# Fitting a minibinder to a charged and greasy site on a UPF0102 protein

How does a small protein cover a greasy patch surrounded by charges? Nonpolar side chains gain from being buried, but charged ones pay for leaving water unless they find a partner. This site on the UPF0102 protein AVW16_08550, from Neisseriales, poses both problems: a helix displays alanine, valine, leucine and methionine, with arginines and aspartates close by.

Target sequence: MKANARGRPYEDAAVALLTRAGLTLCARNWHCRGGEIDLVMRDGATWVFVEVRQRRSAAFGGALESINESKCRKLRHAAAVFLMDHGIDAPCRIDAVLFEGDAPPKWLKNIVA

Starting design, a 78-residue minibinder: METRRQFFIRLARMLGFMGPGGSDEEYEEFVRRNWRRIEERIEREIREGGRPYDRDLIIEVFTDVYFEELAEELAAEQ

All structures and binding outcomes here are computed predictions, not experimental measurements.

In the starting model, the binder's helix 1 gathers F7, R10, L11 and M14 around target M84, while its F17 and M18 reach toward target A90, P91 and C92. Helix 3 follows the target helix from R73 to D85, and binder loop residue D54 pairs with target R33.

Each trial alters the parent, meaning the best design so far, and is judged against it. Changes are always made to the binder.

## Along the target helix and the neighboring loop

Q: Do I59→R and D64→E together compromise recognition of the target?

A: Yes, predicted recognition is compromised, and the starting design remains the parent. Binder I59 rests against target H77, V81 and M84, while binder D64 forms a salt bridge with target R73. The variant has no reliable modelled position. Arginine plausibly brings a charge into a largely nonpolar patch, but the longer acid at 64 could also contribute.

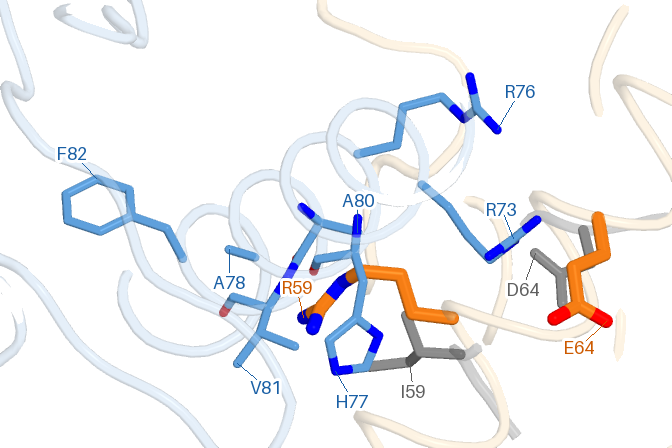
I59→R and D64→E laid onto the parent's pose near target R73, H77 and V81, with old side chains gray, new ones orange and target residues blue. These views use one predicted model apiece and draw its polar contacts as dashes; the text counts only contacts that most of the models share.

Q: Should the F17→R variant be considered a downgrade from the parent?

A: No, it is a predicted upgrade and becomes the parent. On helix 1, the phenylalanine lies against target loop residues A90 and P91. Arginine keeps those contacts and adds a salt bridge to target D89, so its hydrocarbon stem probably stands in for the ring while its tip satisfies a nearby charge. Elsewhere, binder E60 gains a salt bridge to target R73.

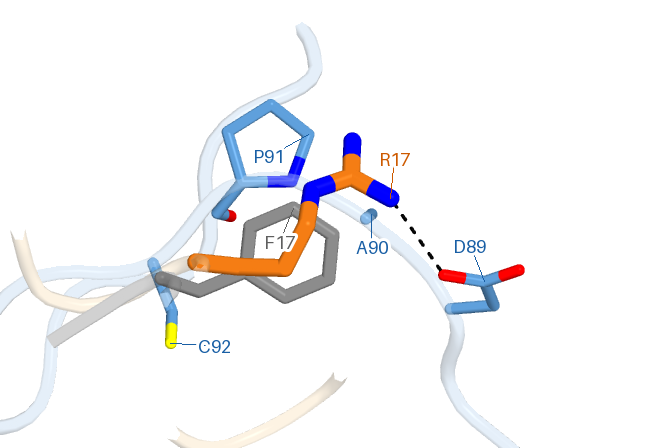
F17→R beside target D89, A90, P91 and C92.

Q: Is the effect of E60→N on affinity positive, negative, or null?

A: Positive, by prediction, and N60 is carried forward. The glutamate on helix 3 pairs with target R73 and leans on target H77, whereas asparagine only grazes H77. The contacts do not explain why surrendering a salt bridge helps. One possibility is that a neutral amide costs less to shield from water.

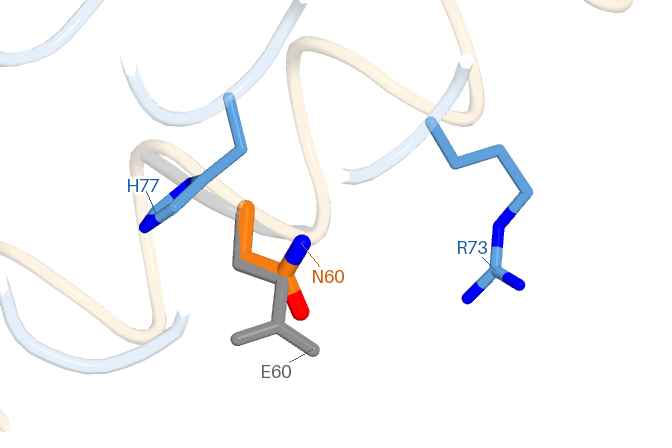
E60→N beside target R73 and H77.

Q: The variant with R51→Y and T63→Y binds about as well as the parent. True or false?

A: False; it is predicted to bind far worse and is dropped. Binder R51 sits in a loop near the like charge of target R33, and binder T63, on helix 3, nestles against target R76. The variant cannot be placed with confidence. Tyrosine removes a repulsion at 51 but may be too bulky at 63, though this trial cannot separate the changes.

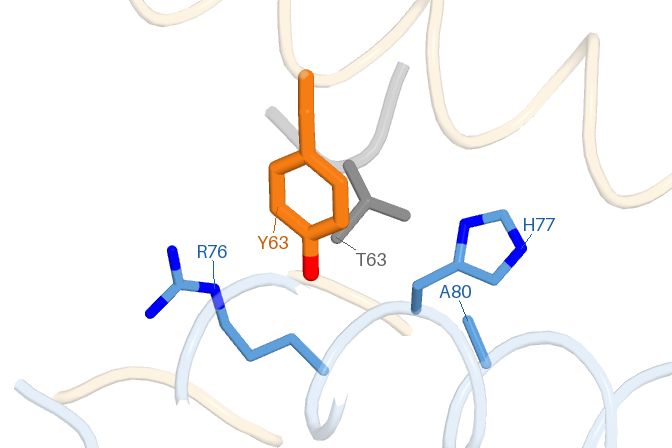
T63→Y beside target R76, H77 and A80.

Q: Does T63→I improve or worsen binding?

A: It greatly worsens predicted binding, so T63 stays. Isoleucine branches like threonine, but is larger and has no hydroxyl. No dependable arrangement emerges for the variant, which suggests that the spot beside target R76 suits a small, somewhat polar side chain.

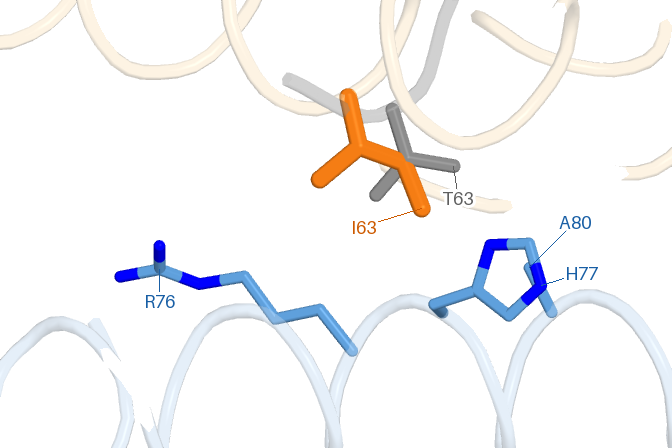
T63→I beside target R76, H77 and A80.

## The nonpolar patch and its acidic border

Q: Does R55→Y compromise recognition of the target?

A: Yes, severely in the prediction, and the parent stands. Binder R55, at the start of helix 3, forms a salt bridge with target D85. Tyrosine lies against target M84 and D85 but cannot complement the charge. Helix 1 contacts also shift: binder R17 loses its packing with target A90 and P91 and trades a backbone hydrogen bond with C92 for one to A90, while binder M18 gains target R76 and A80. The new contacts apparently cannot repay the losses.

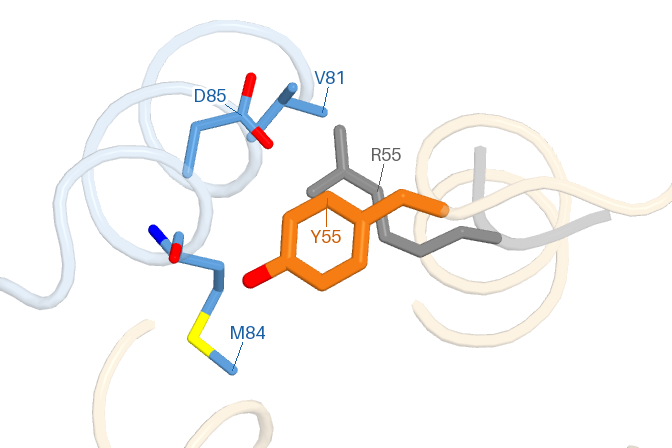
R55→Y beside target V81, M84 and D85.

Q: Is R17→I a step down from the parent?

A: Yes, a large predicted step down, so R17 is kept. The arginine pairs with target D89 and covers A90 and P91, and its backbone hydrogen-bonds to that of target C92. Where the variant sits is uncertain. Isoleucine offers nonpolar surface, but it has no charge for D89 and probably lacks the reach to span this loop.

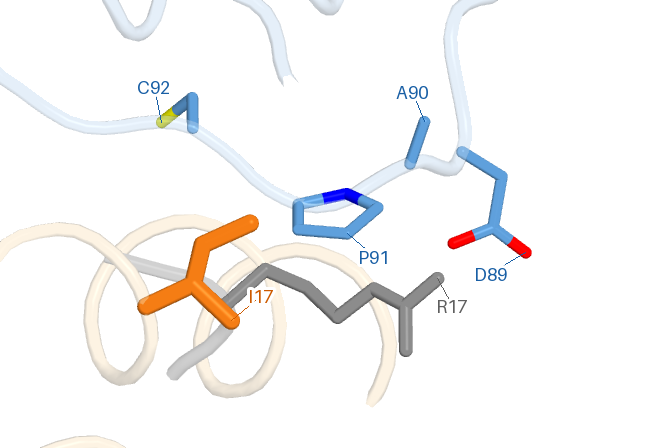
R17→I beside target D89, A90, P91 and C92.

Q: Is the combined effect of M18→W and I59→T on affinity positive, negative, or null?

A: Strongly negative, as computed, and neither change is kept. In the parent, M18 touches target A79 and C92, and I59 touches target H77 and V81. The variant finds no convincing fit. A rigid indole may not go where flexible methionine does, and threonine offers less nonpolar surface than isoleucine; either or both could be responsible.

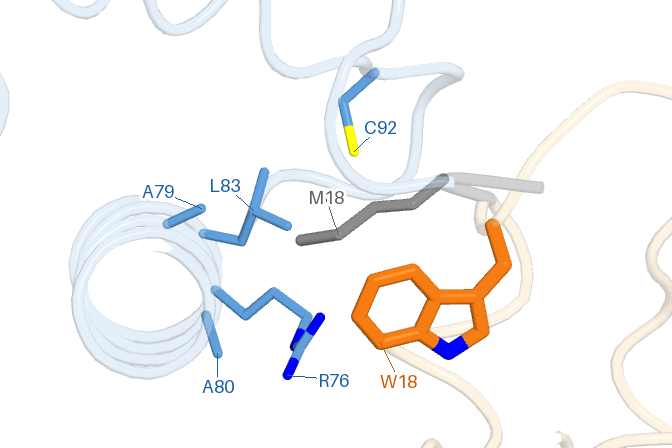
M18→W laid onto the parent's pose near target A79, A80, L83 and C92.

Q: A variant carrying R10→W and L57→Q binds about as well as the parent. True or false?

A: False; its predicted binding is far weaker, and the parent is unchanged. Binder R10 flanks target M84, while binder L57, on helix 3, makes no lasting contact with the target. The modelled complex is too uncertain to show new contacts. Tryptophan might crowd M84, or glutamine might unsettle the binder's own fold.

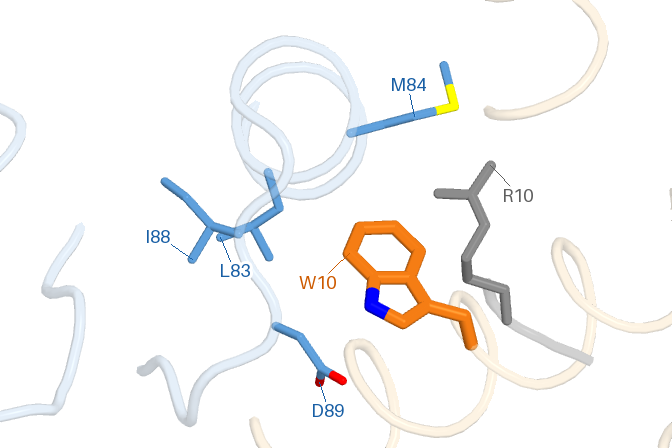
R10→W beside target L83, M84, I88 and D89.

Q: Does I59→Y improve or worsen binding to the target?

A: It sharply worsens predicted binding, so I59 stays. Isoleucine fits against target H77 and V81, whereas the tyrosine variant has no well-defined placement. Arginine and threonine also fare poorly here, though each comes with another change. A compact, nonpolar side chain seems the best match.

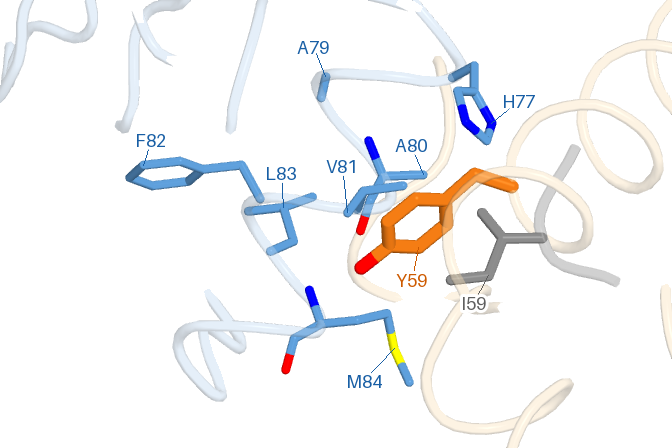
I59→Y laid onto the parent's pose near target H77, A80, V81 and M84.

Q: Is recognition of the target compromised by R55→V?

A: Yes, predicted recognition falls steeply, and R55 is retained. Short, neutral valine cannot reproduce the salt bridge to target D85, and the variant settles into no trustworthy position. With both an aromatic and a small aliphatic replacement faring badly, the likely requirement is a positive charge on a long side chain.

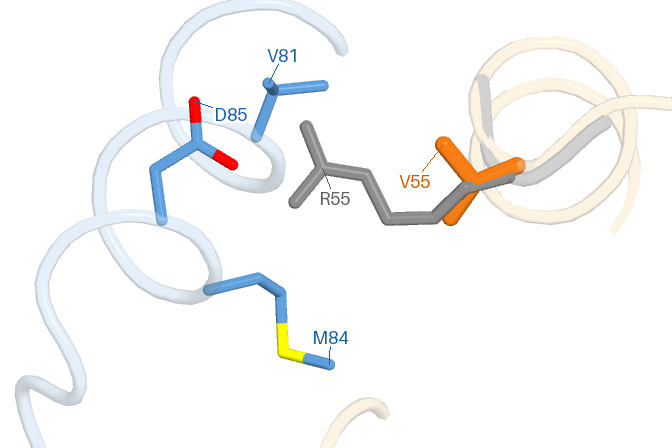
R55→V beside target V81, M84 and D85.

## The binder loop and the helices beside it

Q: Do M14→V and R51→E together amount to a downgrade?

A: No, a predicted upgrade, and both enter the parent. On helix 1, valine keeps methionine's contacts with target L83 and M84. In the loop, glutamate turns a like-charge encounter with target R33 into a salt bridge. Binder R55 now touches target M84 and hydrogen-bonds to its backbone, binder D56 bonds to the backbone of target R33, and binder I59 loses target H77. The charge reversal is an appealing explanation, but valine may contribute too.

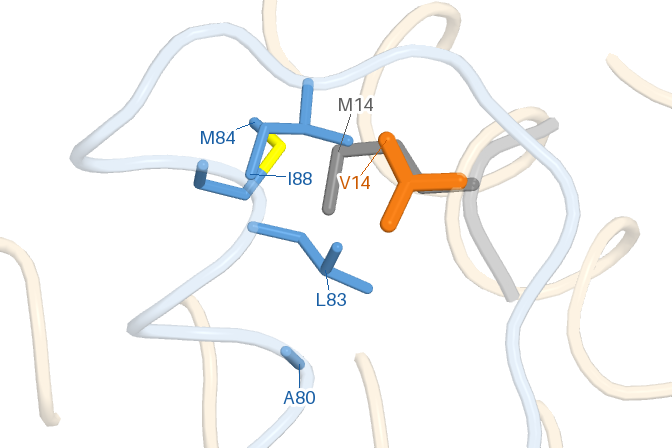
M14→V beside target A80, L83, M84 and I88.

Q: Does T63→L have a positive, negative, or null effect on affinity?

A: The predicted effect is strongly negative, and T63 remains. Leucine still touches target R76 and H77, and there are gains elsewhere, including a salt bridge from binder D56 to target R33. However, binder R17 loses target P91, and binder R55 loses its hold on target M84. As with isoleucine and perhaps tyrosine, extra bulk here may disturb how the whole binder sits.

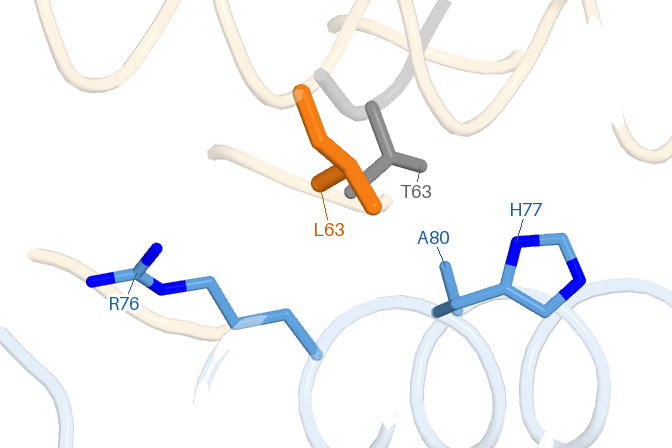
T63→L beside target R76, H77 and A80.

Q: With R17→I and D56→W, binding stays about the same. True or false?

A: False; it is expected to be far weaker, and both changes are discarded. Binder R17 supplies the salt bridge to target D89. Binder D56, on helix 3, bonds to the backbone of target R33 and touches V81, although it lies near the like charge of target D85. The variant yields no credible binding geometry. Because R17→I alone is already very damaging in an earlier parent, this says little about tryptophan at 56.

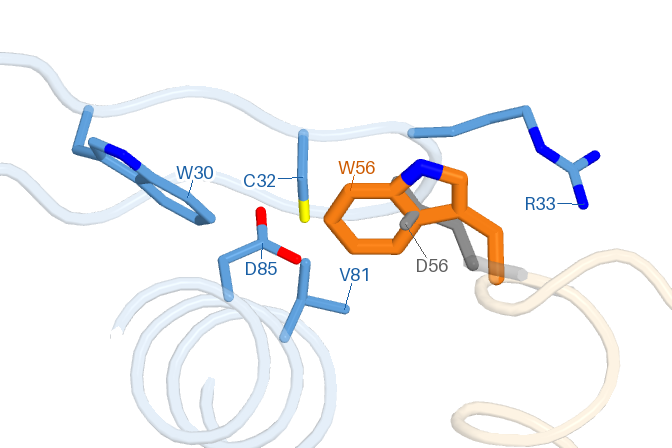
D56→W laid onto the parent's pose near target W30, R33, V81 and D85.

Q: Does E51→L improve or worsen binding?

A: Neither; the prediction looks neutral, and the parent keeps E51. Leucine gives up the salt bridge and merely brushes target R33, while binder N60 loses a hydrogen bond to that residue's backbone. The bridge therefore seems dispensable. The earlier gain may owe more to removing the arginine at 51, to V14, or to both.

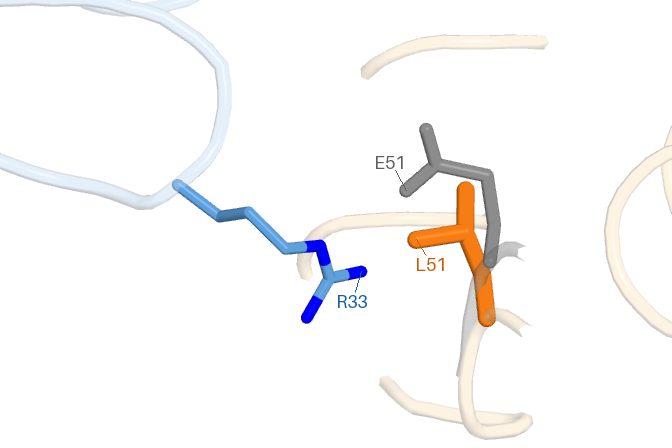
E51→L beside target R33.

## The edges of the interface

Q: Do E51→D and F67→I compromise recognition?

A: Yes, modelled recognition suffers, so the parent stands. The shorter aspartate makes no consistent target contact, while isoleucine on helix 3 still meets target R76. Binder D54 gains packing with target R33 as binder P52 loses it, and binder R55 releases target M84. Since position 51 tolerates leucine, suspicion falls on losing the flat ring that can lie against R76, but neither change is tested alone.

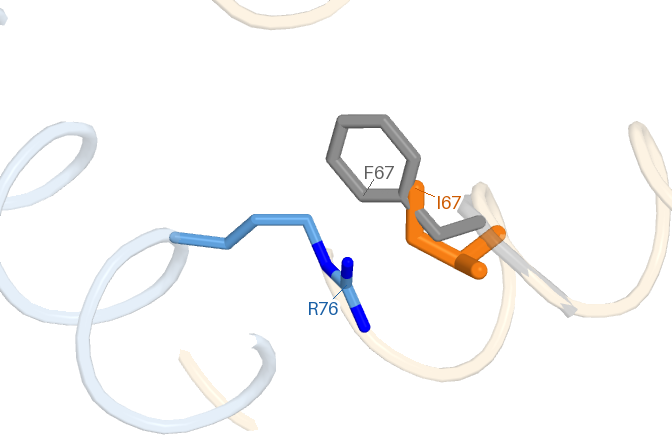
F67→I beside target R76.

Q: Should R13→Y count as a downgrade from the parent?

A: Yes, it is a predicted downgrade and is not adopted. Binder R13, on helix 1, only skims target D89. Tyrosine makes fuller contact there, but binder R17 loses its packing against D89, and binder N60 loses its bond to the backbone of target R33. The ring may compete with R17 for space, while the change also removes a positive charge near an acid.

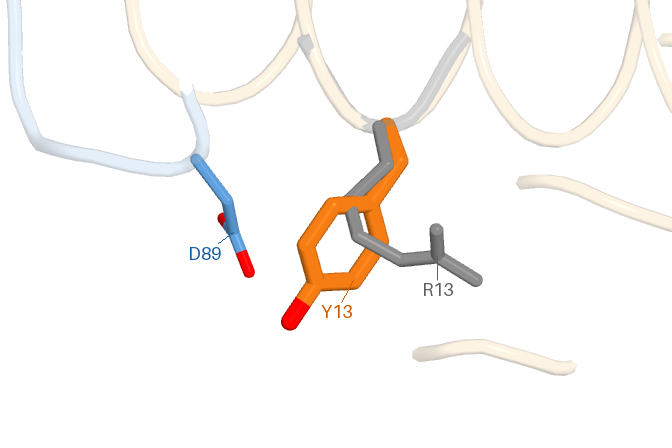
R13→Y beside target D89.

## The whole interface

The best design overall carries M14→V, F17→R, R51→E and E60→N. It is predicted to bind far better than the starting design, and its interface is modelled with confidence.

Final sequence: METRRQFFIRLARVLGRMGPGGSDEEYEEFVRRNWRRIEERIEREIREGGEPYDRDLIINVFTDVYFEELAEELAAEQ

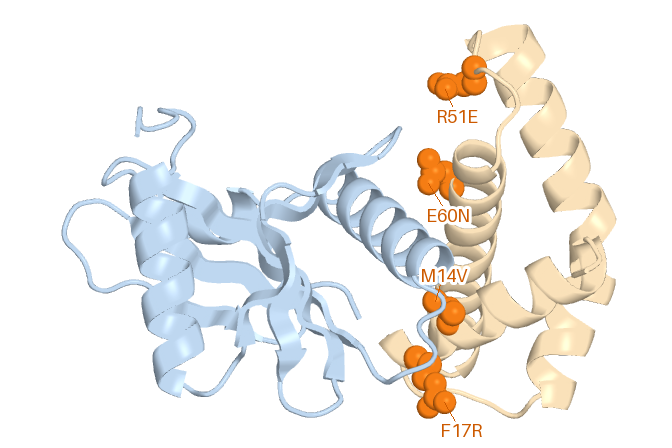
The final complex, with the target pale blue, the binder pale orange and side chains that differ from the start as orange spheres.

The predictions favor a closely fitted nonpolar center. Binder F7, R10, L11 and V14 surround target M84, binder M18 meets target A79 and C92, and a compact aliphatic residue, binder I59, covers target A80, V81 and M84. At the acidic border they favor long, positive side chains: binder R17 for target D89 and binder R55 for target D85.

Along the basic end of the target helix, the preferred binder has neutral N60 and small T63 beside target H77. It also retains D64 against target R73 and aromatic F67 against target R76, although neither is tested alone. Facing target R33, binder position 51 does about equally well with glutamate or leucine, and a positive charge there is probably best avoided.

The predictions disfavor larger side chains at binder position 63, tyrosine at 59 or 13, and uncharged replacements for the arginines at 17 and 55. An added contact or salt bridge is no guarantee of better predicted binding, so each change is best judged by what happens across the whole interface.